The target is a glutaredoxin family protein from the Cyanobacteriota/Melainabacteria group.

Target sequence: MNCFSVFEKLWQRLKPQVESSRFAGFDLTKQPDELVLYKFDRCIFCQRVMGFIRQHQLPVSYRDVQETPAYRQELFQLTGRTQVPCLVIDGQPMLESADIVAYLRHIYVSADKPTHAS

Starting nanobody, numbered sequentially along the chain: QVQLQESGGGLVQAGGSLRLSCTASGRTSSITLVGWFRQAPGKEREFVATVIWRNGNTDYADSVKGRFTISRDNAKNTVYLQMNSLKPEDTAVYYCAALAYKYPDSSDVEAYWGQGTQVTVSS

Backbone model:
Amino acid sequence: MNCFSVFEKLWQRLKPQVESSRFAGFDLTKQPDELVLYKFDRCIFCQRVMGFIRQHQLPVSYRDVQETPAYRQELFQLTGRTQVPCLVIDGQPMLESADIVAYLRHIYVSADKPTHAS
Amino acid sequence: QVQLQESGGGLVQAGGSLRLSCTASGRTSSITLVGWFRQAPGKEREFVATVIWRNGNTDYADSVKGRFTISRDNAKNTVYLQMNSLKPEDTAVYYCAALAYKYPDSSDVEAYWGQGTQVTVSS
């Protein structure tokens, strides 16, 4: 048995736990009802998330924290920070652009994506 | 893009203890799990222990449960394997290994291996 075979068996066993730890507290079994992205246009990390959203025509509403100061206050109340991008998934905030893109890809793009009516 | 460096191997008498270290460098933010594997002469490489990077949950081979403890020091990007109550059958080359996401926005992973460190347990 070679190194790939041993690691592949481990990965297959632990992948659900690894994925759960990345998105702890988020439901990966169904598509969410509401997606809101807090952002501003010149933010490089926000641009990466918005680019992915546009590419796949995802159903995400935007809240620009520079155009509308009240959204910055909302973001602080939700997360304790003013960090963007922040994707709010059925009211629960997710920070970090890489995690946000990985979540959206899992839910809407991947071969294992959940169905809309699950 | 992830490099792993093991240390802490050596010769020890049965019943003794050793602590292995594995320091990760490079794209360490993409690491999903880190683990230890071992290979004795003439045998296949086998799983020893692993820790899930983000939540710290651990898993162990049955042959080492209760004797070995894996842990992570987040500040040092280092994983430790504390090996207690060592037996001659624990003699092997111990490899640190990591699975990391291939791309920031992907669920696909790839494996990275250290060079290995020899552990020899004399009776």

Every structure and outcome here is a computed prediction, and none has been confirmed by experiment.

The first step is A111→F in the binder's CDR3, where alanine rests against target F7. The variant ranks about the same, and the starting design remains the baseline. Phenylalanine meets the same F7, while binder S106 gains a backbone hydrogen bond to target R22. The larger ring finds no additional partner, which may be why it adds nothing.

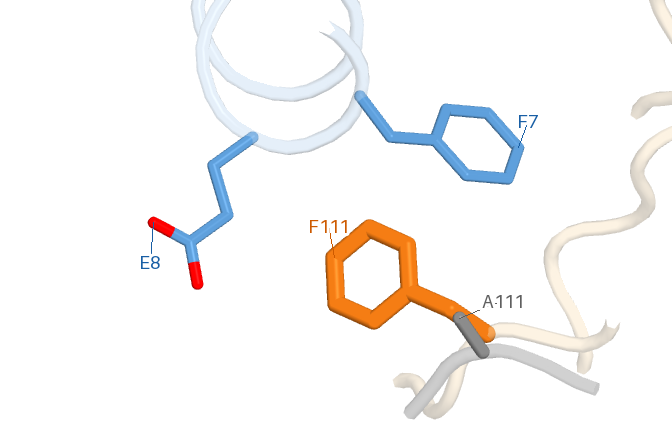
A111→F beside target F7 and E8, with the old side chain gray, the new one orange and target residues blue. Each close-up shows one of several predicted models, with close polar atoms joined by dashes; the discussion ignores those that don't recur across predictions.

Step 2, L33→R, replaces a CDR1 leucine that lies against target L14. Predicted binding is far weaker, and leucine stays. The variant cannot be placed reliably on the target, so its contacts are unknown. A long, charged side chain probably fits poorly against this nonpolar stretch of helix.

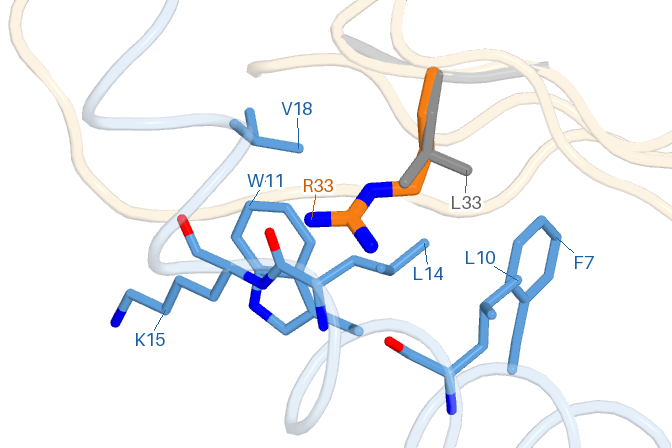
L33→R laid onto the earlier design's pose, among target F7, L10, W11, L14, K15 and V18.

In CDR2, N57 only grazes target Q17, and step 3 tries N57→V. The ranking is essentially unchanged, so the baseline stands. Valine is just as marginal a neighbor of Q17, which suggests that the asparagine amide contributes little in this pose.

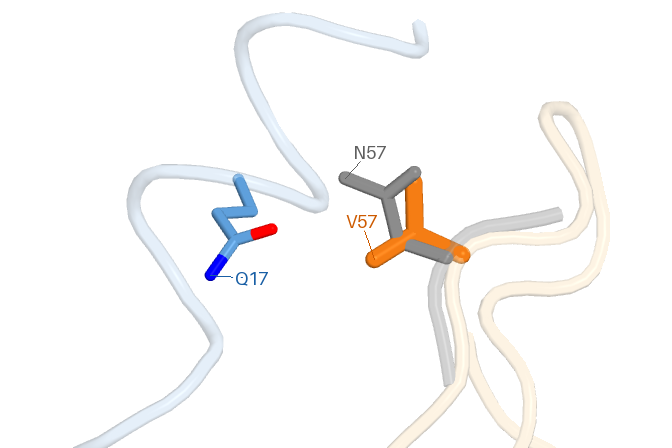
N57→V near target Q17, with the old binder laid onto the new pose.

Step 4 makes N57→L at the same glancing contact with target Q17. Predicted binding again holds level, and asparagine is retained. Despite its longer reach, leucine also just brushes Q17. The position appears too peripheral for either nonpolar side chain to bury useful surface.

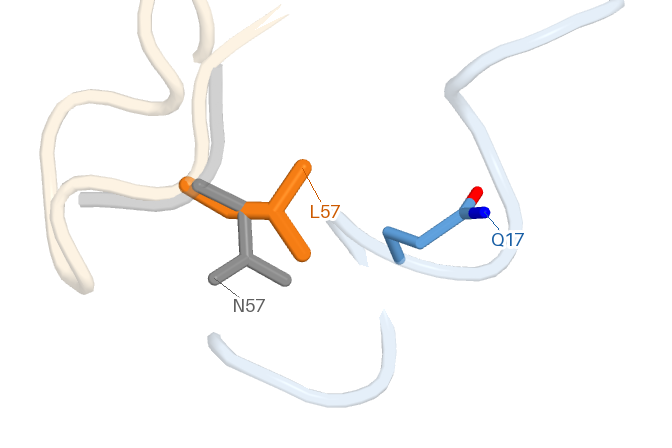
N57→L near target Q17, with the old binder laid onto the new pose.

Step 5 is R54→N in CDR2. The arginine forms a salt bridge with target D99 but also presses against target R22, bringing two positive charges together. This design ranks better and becomes the baseline. Asparagine makes only light contact with target S21; elsewhere, binder D105 settles against target A98 and binder S106 gains a backbone hydrogen bond to R22. Since that bond brings no benefit in the first step, the likelier explanation is that relief of charge repulsion outweighs the lost salt bridge.

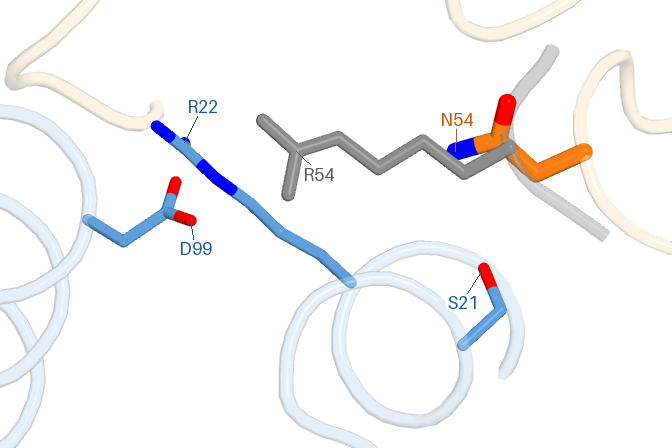
R54→N with target S21, R22 and D99.

The binder's own A98, in CDR3, lies at the edge of contact with target F7, and step 6 makes A98→V. There is no appreciable change in rank, and the substitution is left behind. Valine still only skims F7, so its extra methyl groups seem to add little packing.

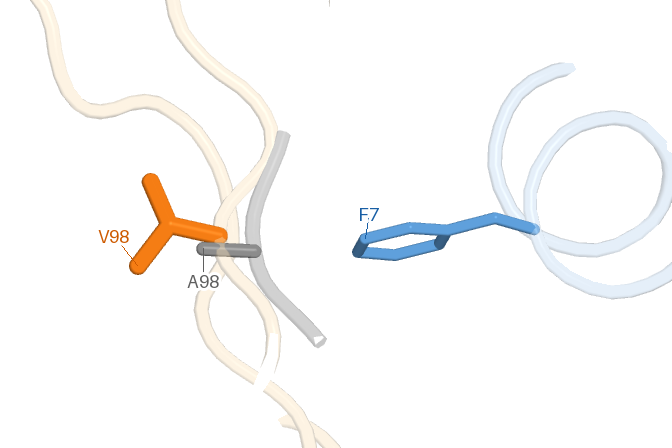
Binder A98→V beside target F7.

Step 7, D105→N, alters a CDR3 aspartate that sits against target A98 and V101 and holds target R105 through a salt bridge and a backbone hydrogen bond. The variant ranks far worse and is dropped. No dependable pose emerges. Asparagine keeps nearly the same shape but lacks the charge, suggesting that this arrangement of the loop relies on the ion pair.

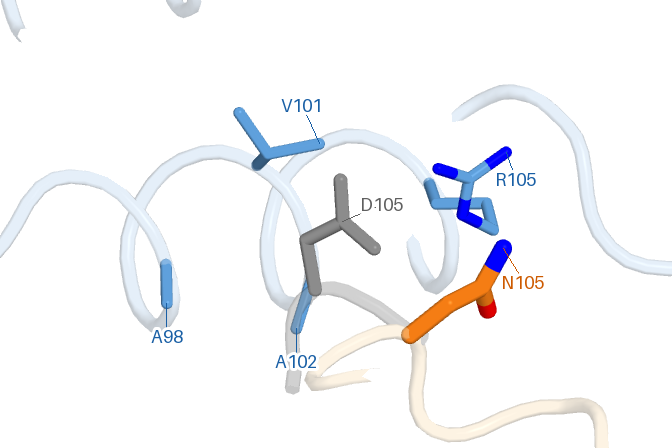
Binder D105→N laid onto the earlier design's pose, with target A98, V101, A102 and R105.

In step 8, I52→E replaces a CDR2 isoleucine nestled against target Q17 and V18. Predicted binding becomes far weaker, so isoleucine remains. The modelled complex is too uncertain to show contacts. Glutamate plausibly removes nonpolar packing and puts a charge beside V18, which cannot compensate for the water that a carboxylate must shed.

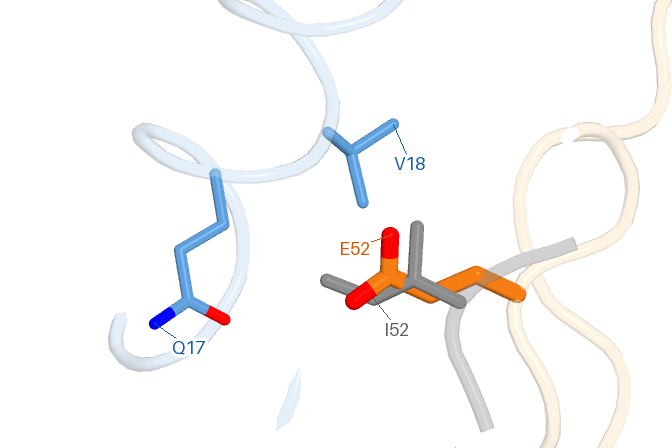
I52→E next to target Q17 and V18.

Step 9 makes V109→P in CDR3, where valine leans on target W11. It ranks worse, and the baseline is unchanged. The prediction does not settle on a trustworthy placement. Proline restricts the backbone and removes an amide hydrogen, so it may disturb the loop shape that presents this position to W11.

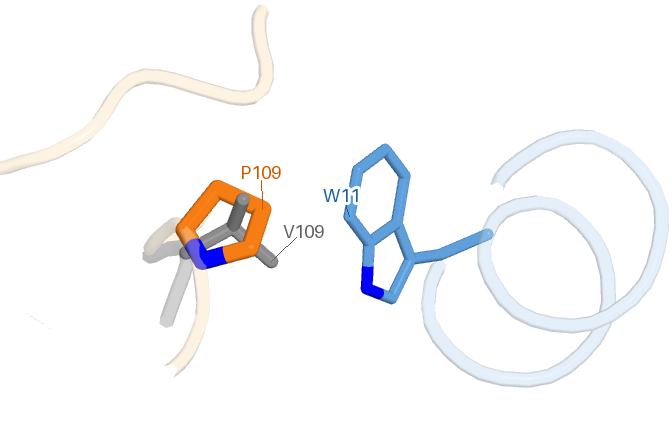
V109→P laid onto the earlier design's pose, beside target W11.

Step 10 combines T32→I/S107→G/V109→T. In the baseline, T32 of CDR1 contacts target V18, S107 of CDR3 hydrogen-bonds to target E19, and V109 meets target W11. Together the substitutions give far weaker predicted binding, and the combination is discarded. No reliable contacts can be read. A polar hydroxyl facing W11 is one possible cost, but this step cannot separate the three changes.

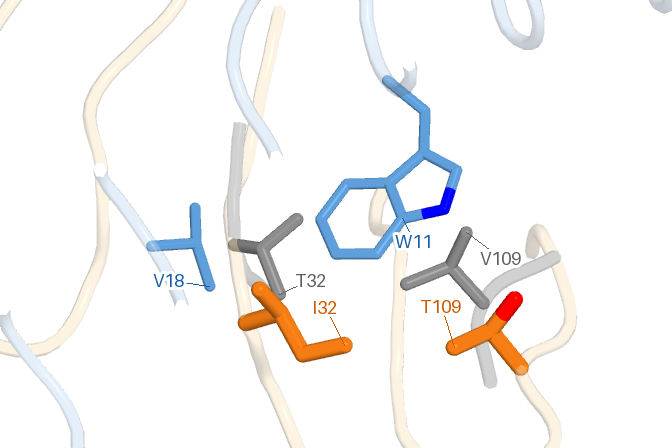
T32→I/V109→T with target W11 and V18.

Step 11 is T32→Y/D59→W/V109→F. Binder T32 and V109 touch target V18 and W11 respectively, while D59 of CDR2 forms a salt bridge with target R13. This set ranks far worse, leaving the baseline in place. Its position on the target is uncertain. Three aromatic side chains may crowd the helix, and tryptophan cannot keep the salt bridge, but no single substitution can be blamed.

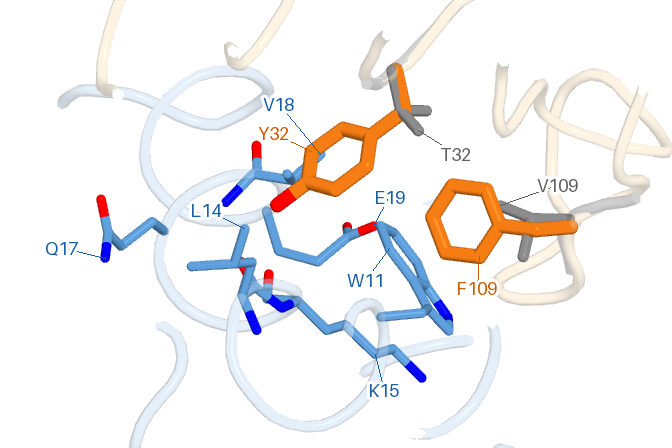
T32→Y/V109→F laid onto the earlier design's pose, along target W11, L14, K15, Q17, V18 and E19.

Step 12 makes S107→G alone, removing the binder serine that hydrogen-bonds to target E19. Predicted binding is stronger, and the substitution joins R54→N in the baseline. Glycine lightly touches target W11, and the neighboring binder S106 now lies against target R105. A more flexible backbone may let CDR3 seat itself well enough to repay the lost bond. The result also suggests that the loss in step 10 involves one or both of the other substitutions.

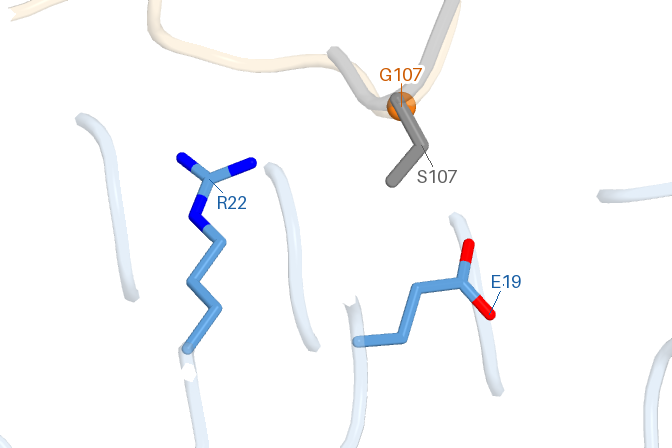
S107→G with target E19 and R22.

In step 13, Y103→G removes a CDR3 tyrosine that has no consistent contact with the target. The design ranks far worse and is set aside. It has no well-defined pose, and the contacts do not explain the loss. The tyrosine may support the loop's present conformation from within the binder.

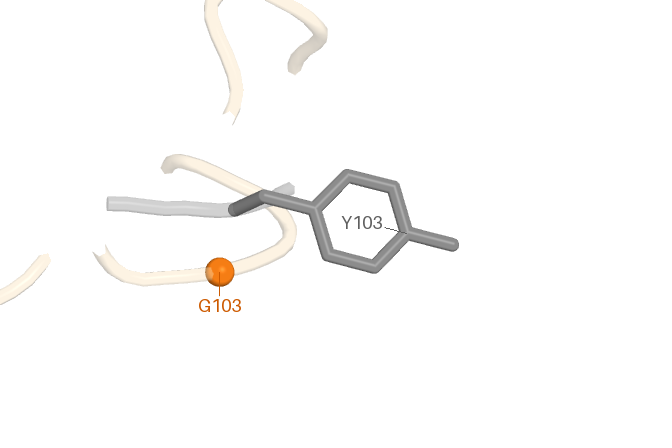
Y103→G, with no target residue close enough to be drawn.

Step 14 tries N54→H/N55→L/V109→F. Binder N54 grazes target S21 and R22, N55 rests on S21, and V109 lies against target W11. Predicted binding is far weaker, so the baseline holds. The complex is again too uncertain to interpret. All three side chains grow, making crowding plausible; V109→F also appears in step 11, but neither step isolates it.

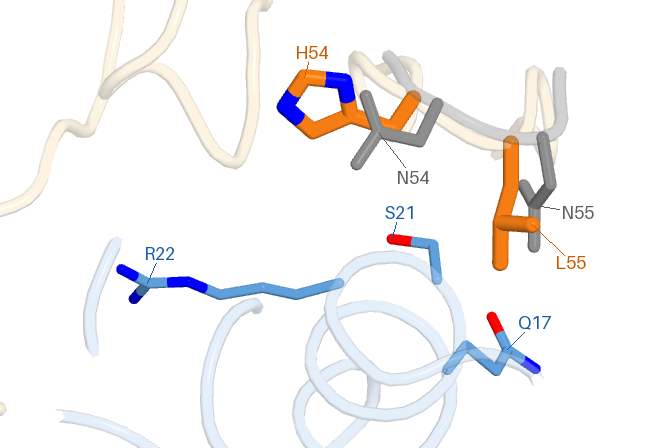
N54→H/N55→L near target Q17, S21 and R22.

Step 15 combines T32→L/Y103→G/D105→Y. Binder T32 contacts target V18, Y103 has no regular target partner, and D105 touches target A98 and V101 while making its salt bridge and backbone hydrogen bond to target R105. The design ranks far better and becomes the baseline.

L32 now spans target W11, V18 and R22, G103 brushes target F45, and Y105 lies against target R48, where an aromatic ring can suit the flat, charged end of arginine. In CDR1, R27 gains contact with F45 and a salt bridge to target E96, and S29 gains a backbone hydrogen bond to R22. Meanwhile R22 loses its packing with binder Y101 and its backbone hydrogen bonds with binder P104 and S106.

The loops appear to rearrange, with CDR1 taking over R22 as CDR3 moves toward F45 and R48. That could explain why removing Y103 or the charge of D105 is costly alone yet acceptable here: both may serve only the earlier arrangement. The gain belongs to the three substitutions together.

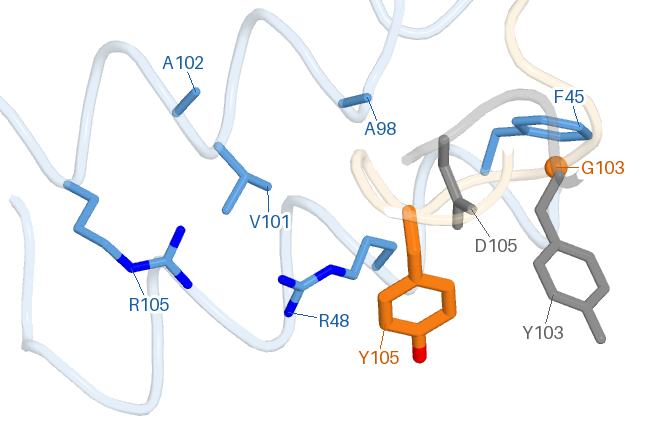
Binder Y103→G/D105→Y with target F45, R48, A98, V101, A102 and R105.

This is the best design overall. It carries T32→L/R54→N/Y103→G/D105→Y/S107→G, ranks far better than the starting nanobody, and has a confidently predicted interface.

Final sequence: QVQLQESGGGLVQAGGSLRLSCTASGRTSSILLVGWFRQAPGKEREFVATVIWNNGNTDYADSVKGRFTISRDNAKNTVYLQMNSLKPEDTAVYYCAALAYKGPYSGDVEAYWGQGTQVTVSS

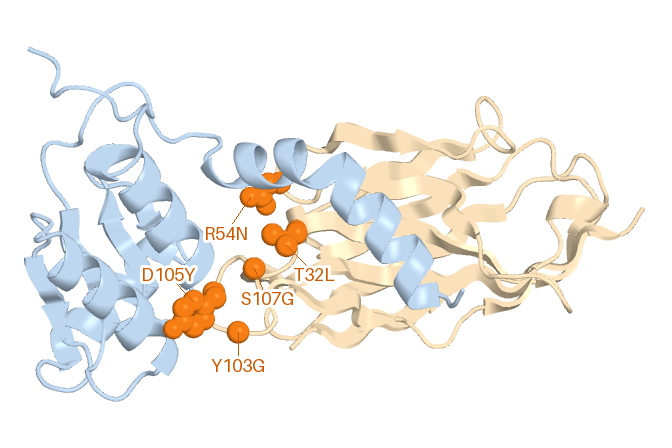
The whole final complex, with the target pale blue, the binder pale orange and side chains that differ from the start as orange spheres.

Against this target, the predictions favor a broad nonpolar surface covering the N-terminal helical region. Binder L33, F37, A97, L99, A111 and W113 surround target F7, while F47 and T50 cover target L10. Binder L32, L33 and L99 meet target W11, and L32 and I52 meet target V18. Many of these positions are untested, but single substitutions support keeping 33 and 52 hydrophobic and uncharged. Extra nonpolar bulk at binder 57, 98 or 111 brings no predicted gain.

Around that core, the favored design offers complementary polar groups: binder D59 pairs with target R13, R27 pairs with target E96, and Y101 hydrogen-bonds to target D99. Target R22 is best served by neutral partners, namely asparagine in place of arginine at binder 54 and backbone hydrogen bonds with CDR1.

In CDR3, the predictions favor glycine at 107 and the original valine at 109, with binder P104 and Y105 covering the patch formed by target F45 and R48. Glycine at 103 and tyrosine at 105 are supported only as a set with leucine at 32. The changes to avoid are charges against the nonpolar helix face, a positive side chain beside target R22, proline at binder 109, and the isolated removal of binder Y103 or the charge of D105.